# Minibinder swaps against a thioesterase family protein

Target, a thioesterase family protein: MDSKPAFPSKFPVFITLPVQWGDQDAYGHVNNTVYFRWFESARIAYFGQIGLTEMMSAAKVGPILASITCDYRRQITFPESVIIGAKVTRIGRTSITMEHELFTESNQALAAEGKSTIVVFDYSTNRPHPVPDPIRRAIEALEGESL

Starting minibinder: QRMSEDERERFREMLRAYNRRAEGFRRFFRDESRRLANDDDDDDDDRRYLRRMRERFEDTFDRWFREILRFFRRNNQ

Here is the predicted structure of the unmutated complex.
């Protein structure tokens, strides 16, 4: 990681979500499973920006999550807000690799990191589908680089 | 009210990313316009698609610009 700031340079898409009191578990901090929903929200925001959500609605070609990981750096407690970034780091023939960073808004501290592999999928045939050229081009424009 | 050298470099990186993406968006819309013009079907759907994509990108640019300004203001107090 070089000196690039997380937003907007490193992560072209970022969202802010409130931590809810009920996100905490019996151990007194946000349960580890909640982080995956936060990553999902940032990923969906990314897909909306590149037109993939609309393509899914129109043509049944859309994303399916193949894998996701989370590295936890610090615990989060209510009250708080989190800022989650999403970026694409690689575009394969049928796959897209994404990374996330999640920060607590109050102190701008890194709390978690994520990585996910998404497969573009044709839901009418239940088979992988090549990343459509307009989607590939939209990703590269949003990222500001060729992938 | 004075940014450190590290903060200045981060600010410059934000501006470079913004400018690279602006160039990329111009290229995207040029290429999509050409692709859709070569399709002699339904021009109304193509116009709606291009309009929606332009609106999405313009909203994204506005958010990036606000974040860059927020960074500048925070580090120049």
């Amino acid at each position: 990681m070089d000196s690039k700031p997380a937003f907007p340079s490193k992560f072209p898409v970022f969202i802010t979500l409130p931590v809810q009191w009920g996100d905490q578990d019996a151990y007194g901090h946000v349960n580890n499973t909640v982080y995956f929903r936060w990553f999902e929200s940032a990923r969906i925001a990314y897909f909306g920006q590149i037109g993939l959500t609309e393509m899914m609605s129109a043509a049944k070609v859309g994303p399916i999550l193949a894998s996701i990981t989370c590295d936890y750096r610090r615990q989060i407690t209510f009250p708080e807000s989190v800022i989650i970034g999403a970026k694409v780091t690689r575009i394969g023939r049928t796959s897209i690799t994404m990374e996330h960073e999640l920060f607590t808004e109050s102190n701008q501290a890194l709390a978690a990191e994520g990585k996910s592999t998404i497969v573009v999928f044709d839901y009418s045939t239940n088979r992988p589908h090549p990343v459509p050229d307009p989607i590939r081009r939209a990703i590269e424009a949003l990222e500001g680089e060729s992938l | 009210q004075r940014m450190s050298e590290d903060e200045r470099e981060r600010f410059r990186e934000m501006l470079r990313a913004y400018n690279r993406r602006a160039e990329g968006f111009r290229r995207f819309f040029r290429d999509e316009s050409r692709r859709l013009a070569n399709d002699d079907d339904d021009d109304d759907d193509d116009r709606r698609y291009l309009r929606r994509m332009r609106e999405r990108f313009e909203d994204t640019f506005d958010r990036w610009f606000r974040e860059i300004l927020r960074f500048f203001r925070r580090n120049n107090q």

All structures and binding effects described here come from prediction, not measurement.

## D6->E, D45->F and F71->Y

After D6->E, D45->F and F71->Y, the binder is predicted to bind far more loosely than the starting design, which is the first baseline. The variant has no reliable modelled placement on the target. Binder D6 on helix 1, and D45 and F71 on helix 2, make no steady target contact to begin with, so the old contacts don't explain the drop.

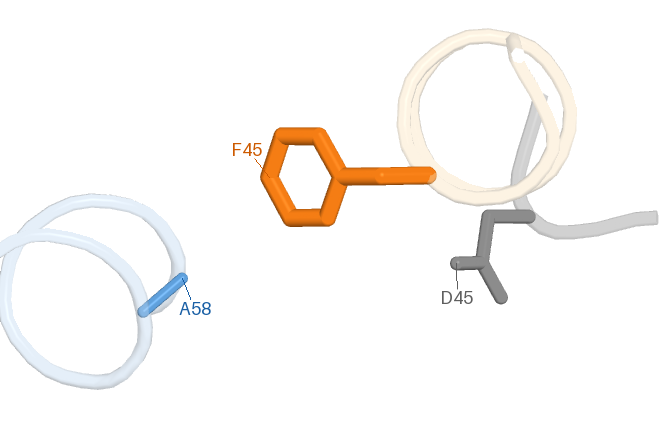
D45->F near target A58, with the old side chain gray, the new one orange and target residues blue. Dashes in these pictures mark polar contacts in a single prediction; the text follows the consensus of the predictions, so the two can differ.

## R10->Q, R26->E and M53->V

The R10->Q, R26->E and M53->V variant is predicted to bind less avidly than the baseline. On helix 1, R10 rests against target P5, whereas glutamine only grazes that stretch. On helix 2, the shorter valine gives up M53's hydrophobic contact with target I50. Position 26 stays clear of the target. Binder M14 also loses target P5 and its backbone hydrogen bond to target S9, though no single swap can be blamed.

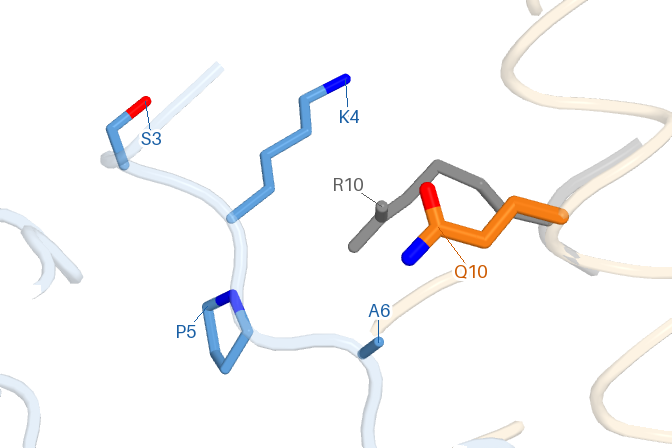
R10->Q beside target S3, K4, P5 and A6.

## R51->A, T60->L and F65->K

The combination of R51->A, T60->L and F65->K is predicted to impair binding severely. At position 60, leucine replaces threonine's hydrogen bond to target Q49 with nonpolar contact, and binder M14 again lets go of target P5 and S9. Positions 51 and 65, also on helix 2, have no steady target contact before or after. Putting a charge in place of F65 might unsettle the binder's own fold, but this round doesn't isolate that effect.

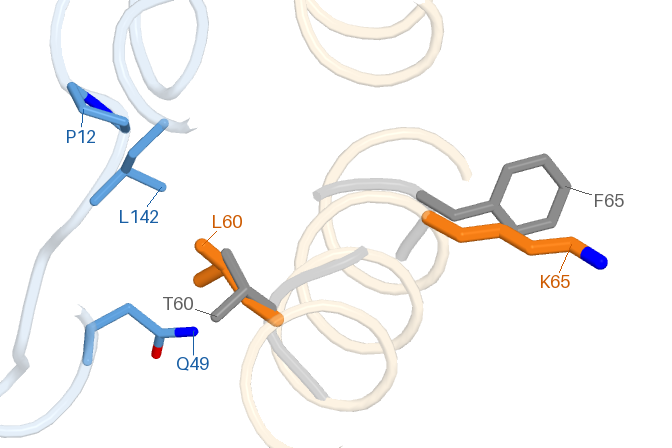
T60->L and F65->K with target P12, Q49 and L142.

## M53->V, R70->D and F71->Y

Following M53->V, R70->D and F71->Y, predicted binding is reduced. Valine again falls short of target I50, while positions 70 and 71, late in helix 2, stay off the target. Binder R21 and R56 gain hydrogen bonds, but R10 and M14 both lose target P5. The added polar contacts apparently don't make up for the losses.

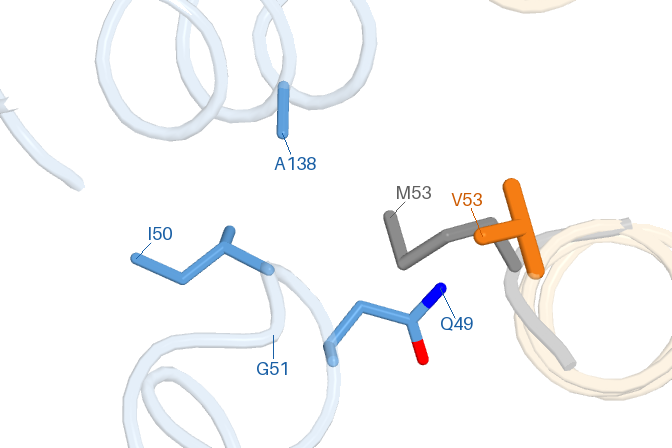
M53->V near target Q49, I50, G51 and A138.

## R10->H, F25->L and R35->K

After R10->H, F25->L and R35->K, the binder is expected to bind much more loosely. Histidine lies against target K4 and P5 and hydrogen-bonds to the P5 backbone, although binder M14 loses its hold there. Further along helix 1, F25 covers target A141 and L142, but leucine reaches only A141. Lysine at 35 keeps a positive charge beside target R137. Thinner coverage of the hydrophobic target helix may contribute to the loss.

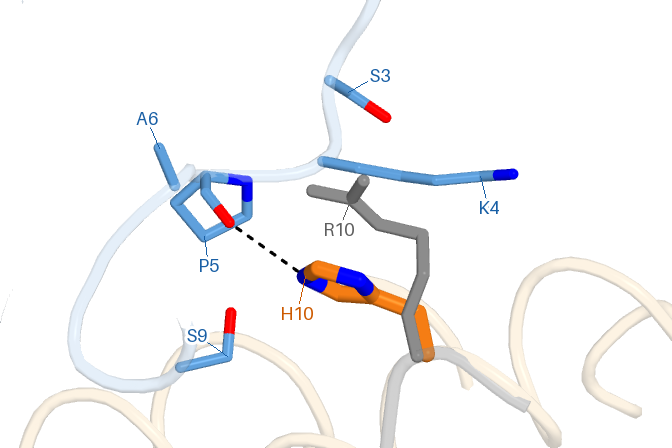
R10->H with target S3 to A6 and S9.

## R10->Q, Y49->W and D59->G

The R10->Q, Y49->W and D59->G variant is predicted to bind about as well as the baseline. On helix 2, Y49 merely brushes target P134. The larger tryptophan spreads over target G51, E54, M55 and P134 and hydrogen-bonds to the G51 backbone. Meanwhile, Q10 and M14 have less hold around target P5. Position 59 makes no steady contact, but glycine tends to destabilize helices, so gains and costs may cancel.

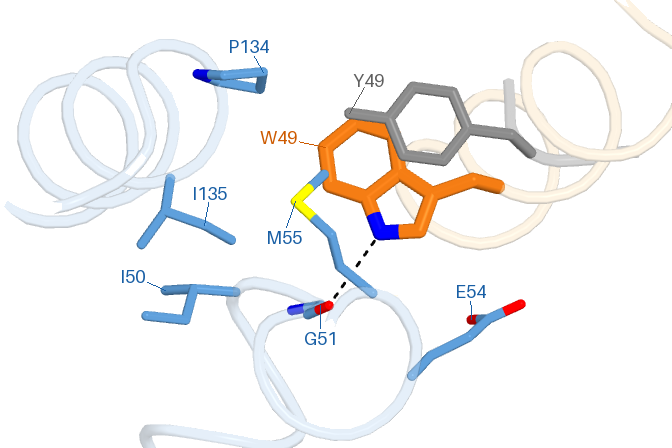
Y49->W among target I50, G51, E54, M55, P134 and I135.

## F28->E, R35->Y and R56->L

Together, F28->E, R35->Y and R56->L are expected to impair binding sharply, and no dependable complex emerges. In the baseline, F28 on helix 1 lies against target R137 and A138, with R35 near the like charge of R137. R56 on helix 2 leans on target Q49, hydrogen-bonds to the target G48 backbone and forms a salt bridge with target E54. Leucine's side chain can make neither polar link, and glutamate lacks F28's flat hydrophobic face, so either loss could matter.

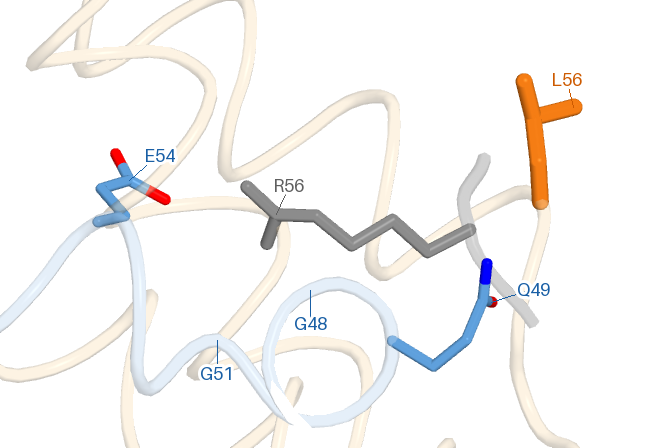
R56->L laid onto the baseline pose, with target G48, Q49, G51 and E54.

## F28->H, R63->W and W64->T

Following F28->H, R63->W and W64->T, predicted binding is greatly reduced, and the binder's position becomes uncertain. Baseline W64 on helix 2 nestles among target P8, P12, F14 and L142 and hydrogen-bonds to the P12 backbone. Threonine is probably too small to fill that space. The other swaps remove the arginine that bonds to the target F14 backbone and make the ring facing target R137 and A138 more polar.

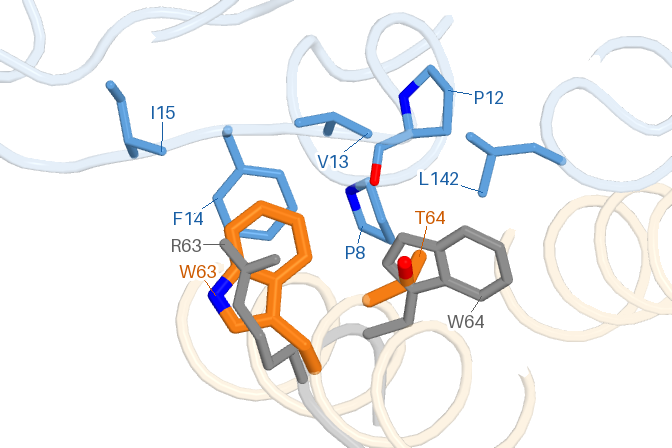
W64->T and R63->W laid onto the baseline pose, with target P8, P12 to I15 and L142.

## M14->Q, R21->H and E67->M

After M14->Q, R21->H and E67->M, the binder is predicted to bind far more loosely, with no trustworthy bound model. Baseline R21 on helix 1 ties two target segments together through hydrogen bonds to the backbones of P8, S9 and L142. Histidine probably lacks the reach and donors for that job. Methionine's contact with target P5 and P8, and glutamate's with target F14, are also at stake.

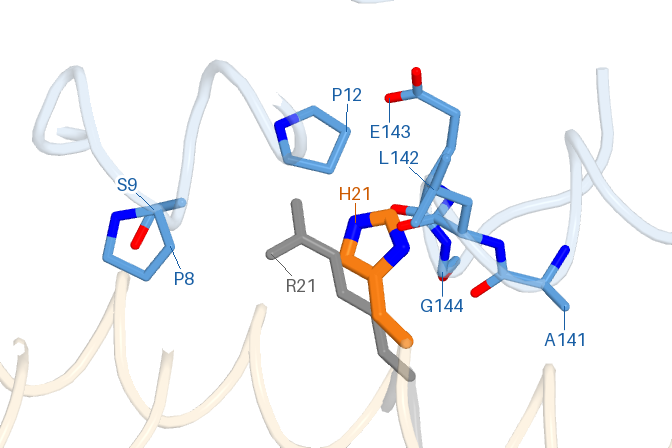
R21->H laid onto the baseline pose, with target P8, S9, P12 and A141 to G144.

## R10->Q, F25->I and T60->L

The R10->Q, F25->I and T60->L variant is expected to bind more avidly than the baseline, and it becomes the new baseline. Q10 keeps contact with target P5 this time, and L60 settles against target Q49. Isoleucine at 25 touches both target A141 and L142, which leucine did not, so an aliphatic side chain of the right shape seems to suffice. Binder F28 extends to target A141 and Y49 meets target E54, while M14 loses its bond to target S9.

R10->Q and T60->L also occur in variants predicted to be weaker, so their value may depend on the accompanying swaps.

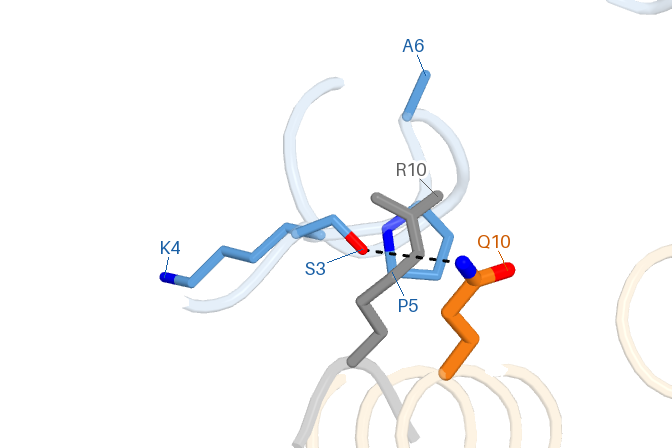
R10->Q against target S3, K4, P5 and A6.

## E13->K, R56->Y and R70->A

The set of E13->K, R56->Y and R70->A is predicted to impair binding heavily, leaving the binding mode unresolved. Tyrosine cannot reproduce R56's salt bridge to target E54. On helix 1, E13 touches target K4 and P5, so lysine there could be repelled by K4. R70 only skims target E105 and Q108, making it a less obvious cause.

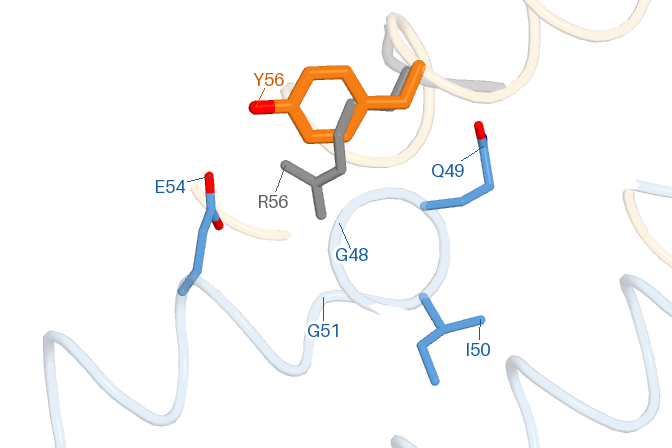
R56->Y beside target G48 to G51 and E54.

## I25->H, R56->E and R70->K

Following I25->H, R56->E and R70->K, predicted binding is strongly reduced, again without a credible complex. Glutamate at 56 would face target E54 with a like charge, and histidine at 25 would bring a polar ring to nonpolar target A141 and L142. Both are plausible causes. R70->K keeps the charge at a marginal contact.

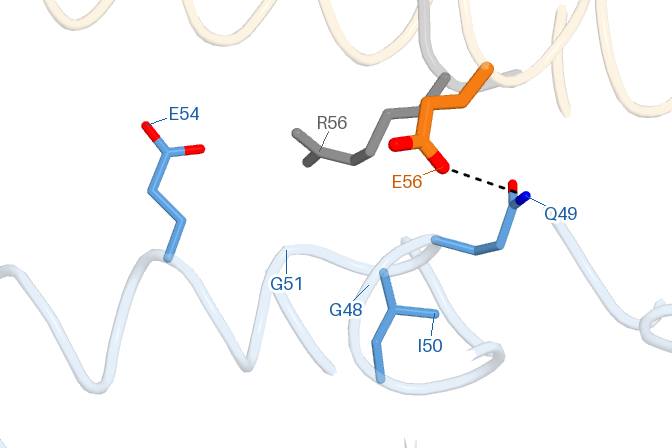
R56->E beside target G48 to G51 and E54.

## G24->A, Y49->W and M53->V

After G24->A, Y49->W and M53->V, the binder is predicted to bind tighter, and all three swaps carry forward into the baseline. On helix 1, alanine's methyl group reaches target A141 where glycine made no steady contact, and it may also stiffen the helix. W49 trades tyrosine's contact with target E54 for a broader seat on target G51, M55 and P134, plus a hydrogen bond to the G51 backbone. Position 53 only grazes the target before and after.

The added surface at 24 and 49 plausibly explains the gain, although Y49->W brought no net benefit with its earlier partners.

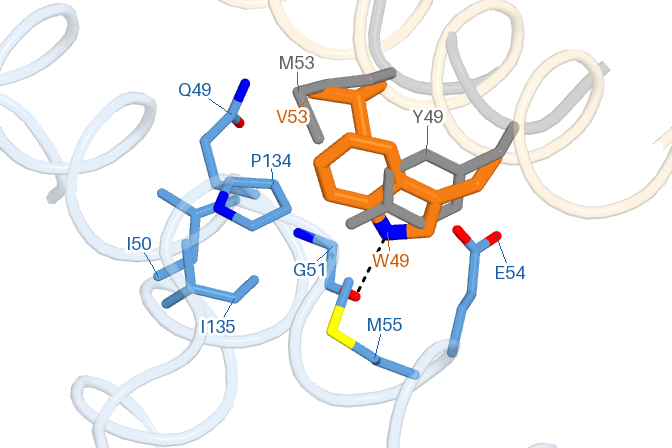
Y49->W and M53->V with target Q49 to G51, E54, M55, P134 and I135.

## E5->P, D45->F and F72->Y

The E5->P, D45->F and F72->Y variant is expected to bind about as well as the baseline, which stays in place. Positions 5 and 72, near the binder's ends, remain off the target. F45 gains contact with target E54, M55 and A58, so extra contact does not guarantee a better prediction. Its tolerance here suggests that D45->F alone may not explain the first round's drop.

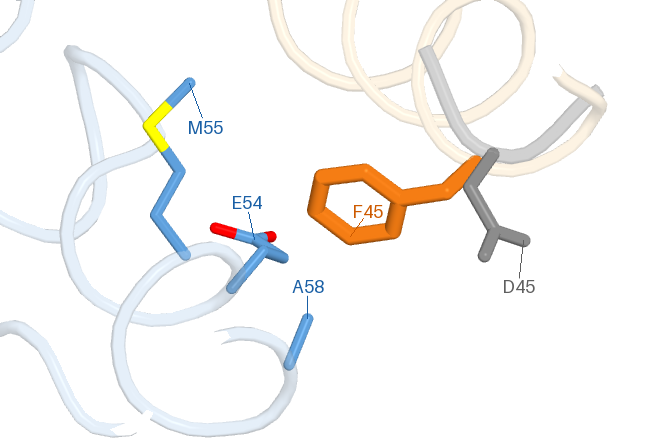
D45->F against target E54, M55 and A58.

## F28->W, W49->R and R56->S

Combining F28->W, W49->R and R56->S is expected to impair binding badly, and the variant finds no convincing placement. Arginine at 49 replaces the ring covering target M55 and P134 with a flexible, charged chain. Serine at 56 is short and uncharged, a poor substitute for the bridge to target E54. Tryptophan at 28 may crowd target R137, A138 and A141. The separate costs are unknown.

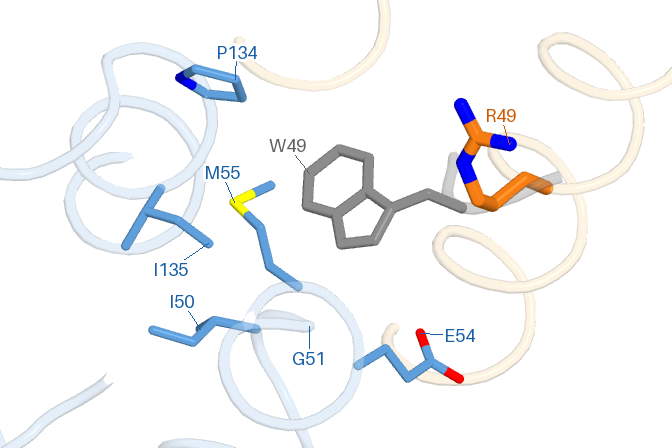
W49->R laid onto the baseline pose, with target I50, G51, E54, M55, P134 and I135.

## E32->Q, R56->K and F57->Y

Following E32->Q, R56->K and F57->Y, predicted binding is reduced, so the baseline stands. Neutral Q32 on helix 1 loses the salt bridge to target R137. K56 keeps a backbone hydrogen bond to target Q49 but loses the G48 hydrogen bond and the E54 salt bridge, suggesting that arginine's shape matters as well as its charge. Y57 gains a hydrogen bond to the target A138 backbone but gives up phenylalanine's contact with target I50.

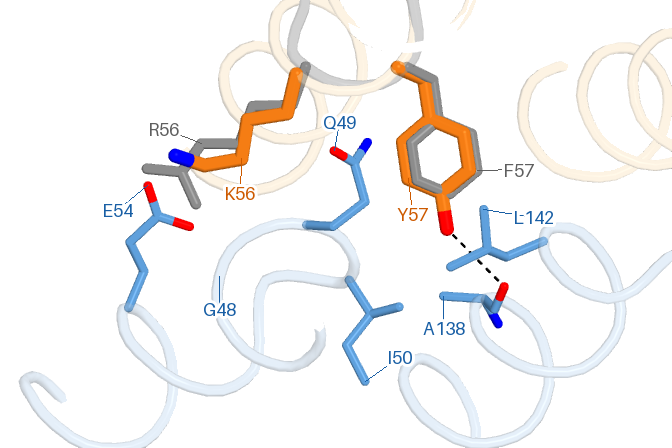
R56->K and F57->Y with target G48 to I50, E54, A138 and L142.

## The overall best design

The best design comes from the G24->A, Y49->W and M53->V round and also carries R10->Q, F25->I and T60->L. It is predicted to bind far better than the start, with a confidently modelled interface.

Final sequence: QRMSEDEREQFREMLRAYNRRAEAIRRFFRDESRRLANDDDDDDDDRRWLRRVRERFEDLFDRWFREILRFFRRNNQ

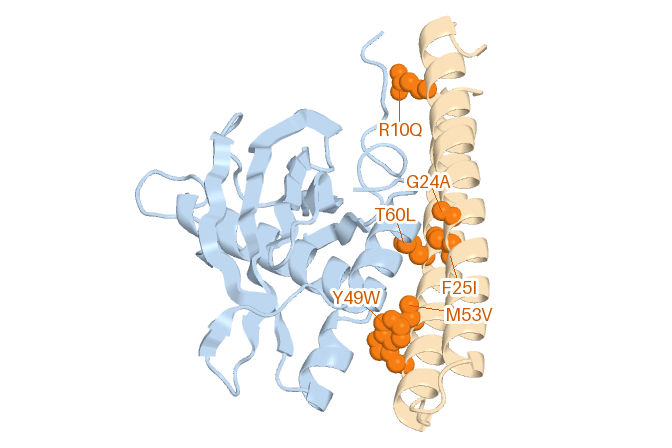
The final complex, with the target pale blue, the binder pale orange and side chains that differ from the start as orange spheres.

## What the target wants

The predictions favor nonpolar coverage from both binder helices, though every swap was tested alongside others. On helix 1, small A24, branched I25 and aromatic F28 cover the target helix from R137 to L142. On helix 2, W49 covers target M55 and P134, F57 meets target I50 and L142, L60 rests on target Q49, and W64 fills the space among target P8, P12 and L142.

They also favor well-placed polar side chains: arginines at 21 and 63 to reach the target backbone, arginine at 56 for target G48 and E54, and glutamate at 32 opposite target R137.

The pattern argues against replacing R56, since every variant that does so is predicted to bind worse, even with lysine. More tentatively, it argues against shortening R21 or W64 and against polar or charged side chains at 25 and 28.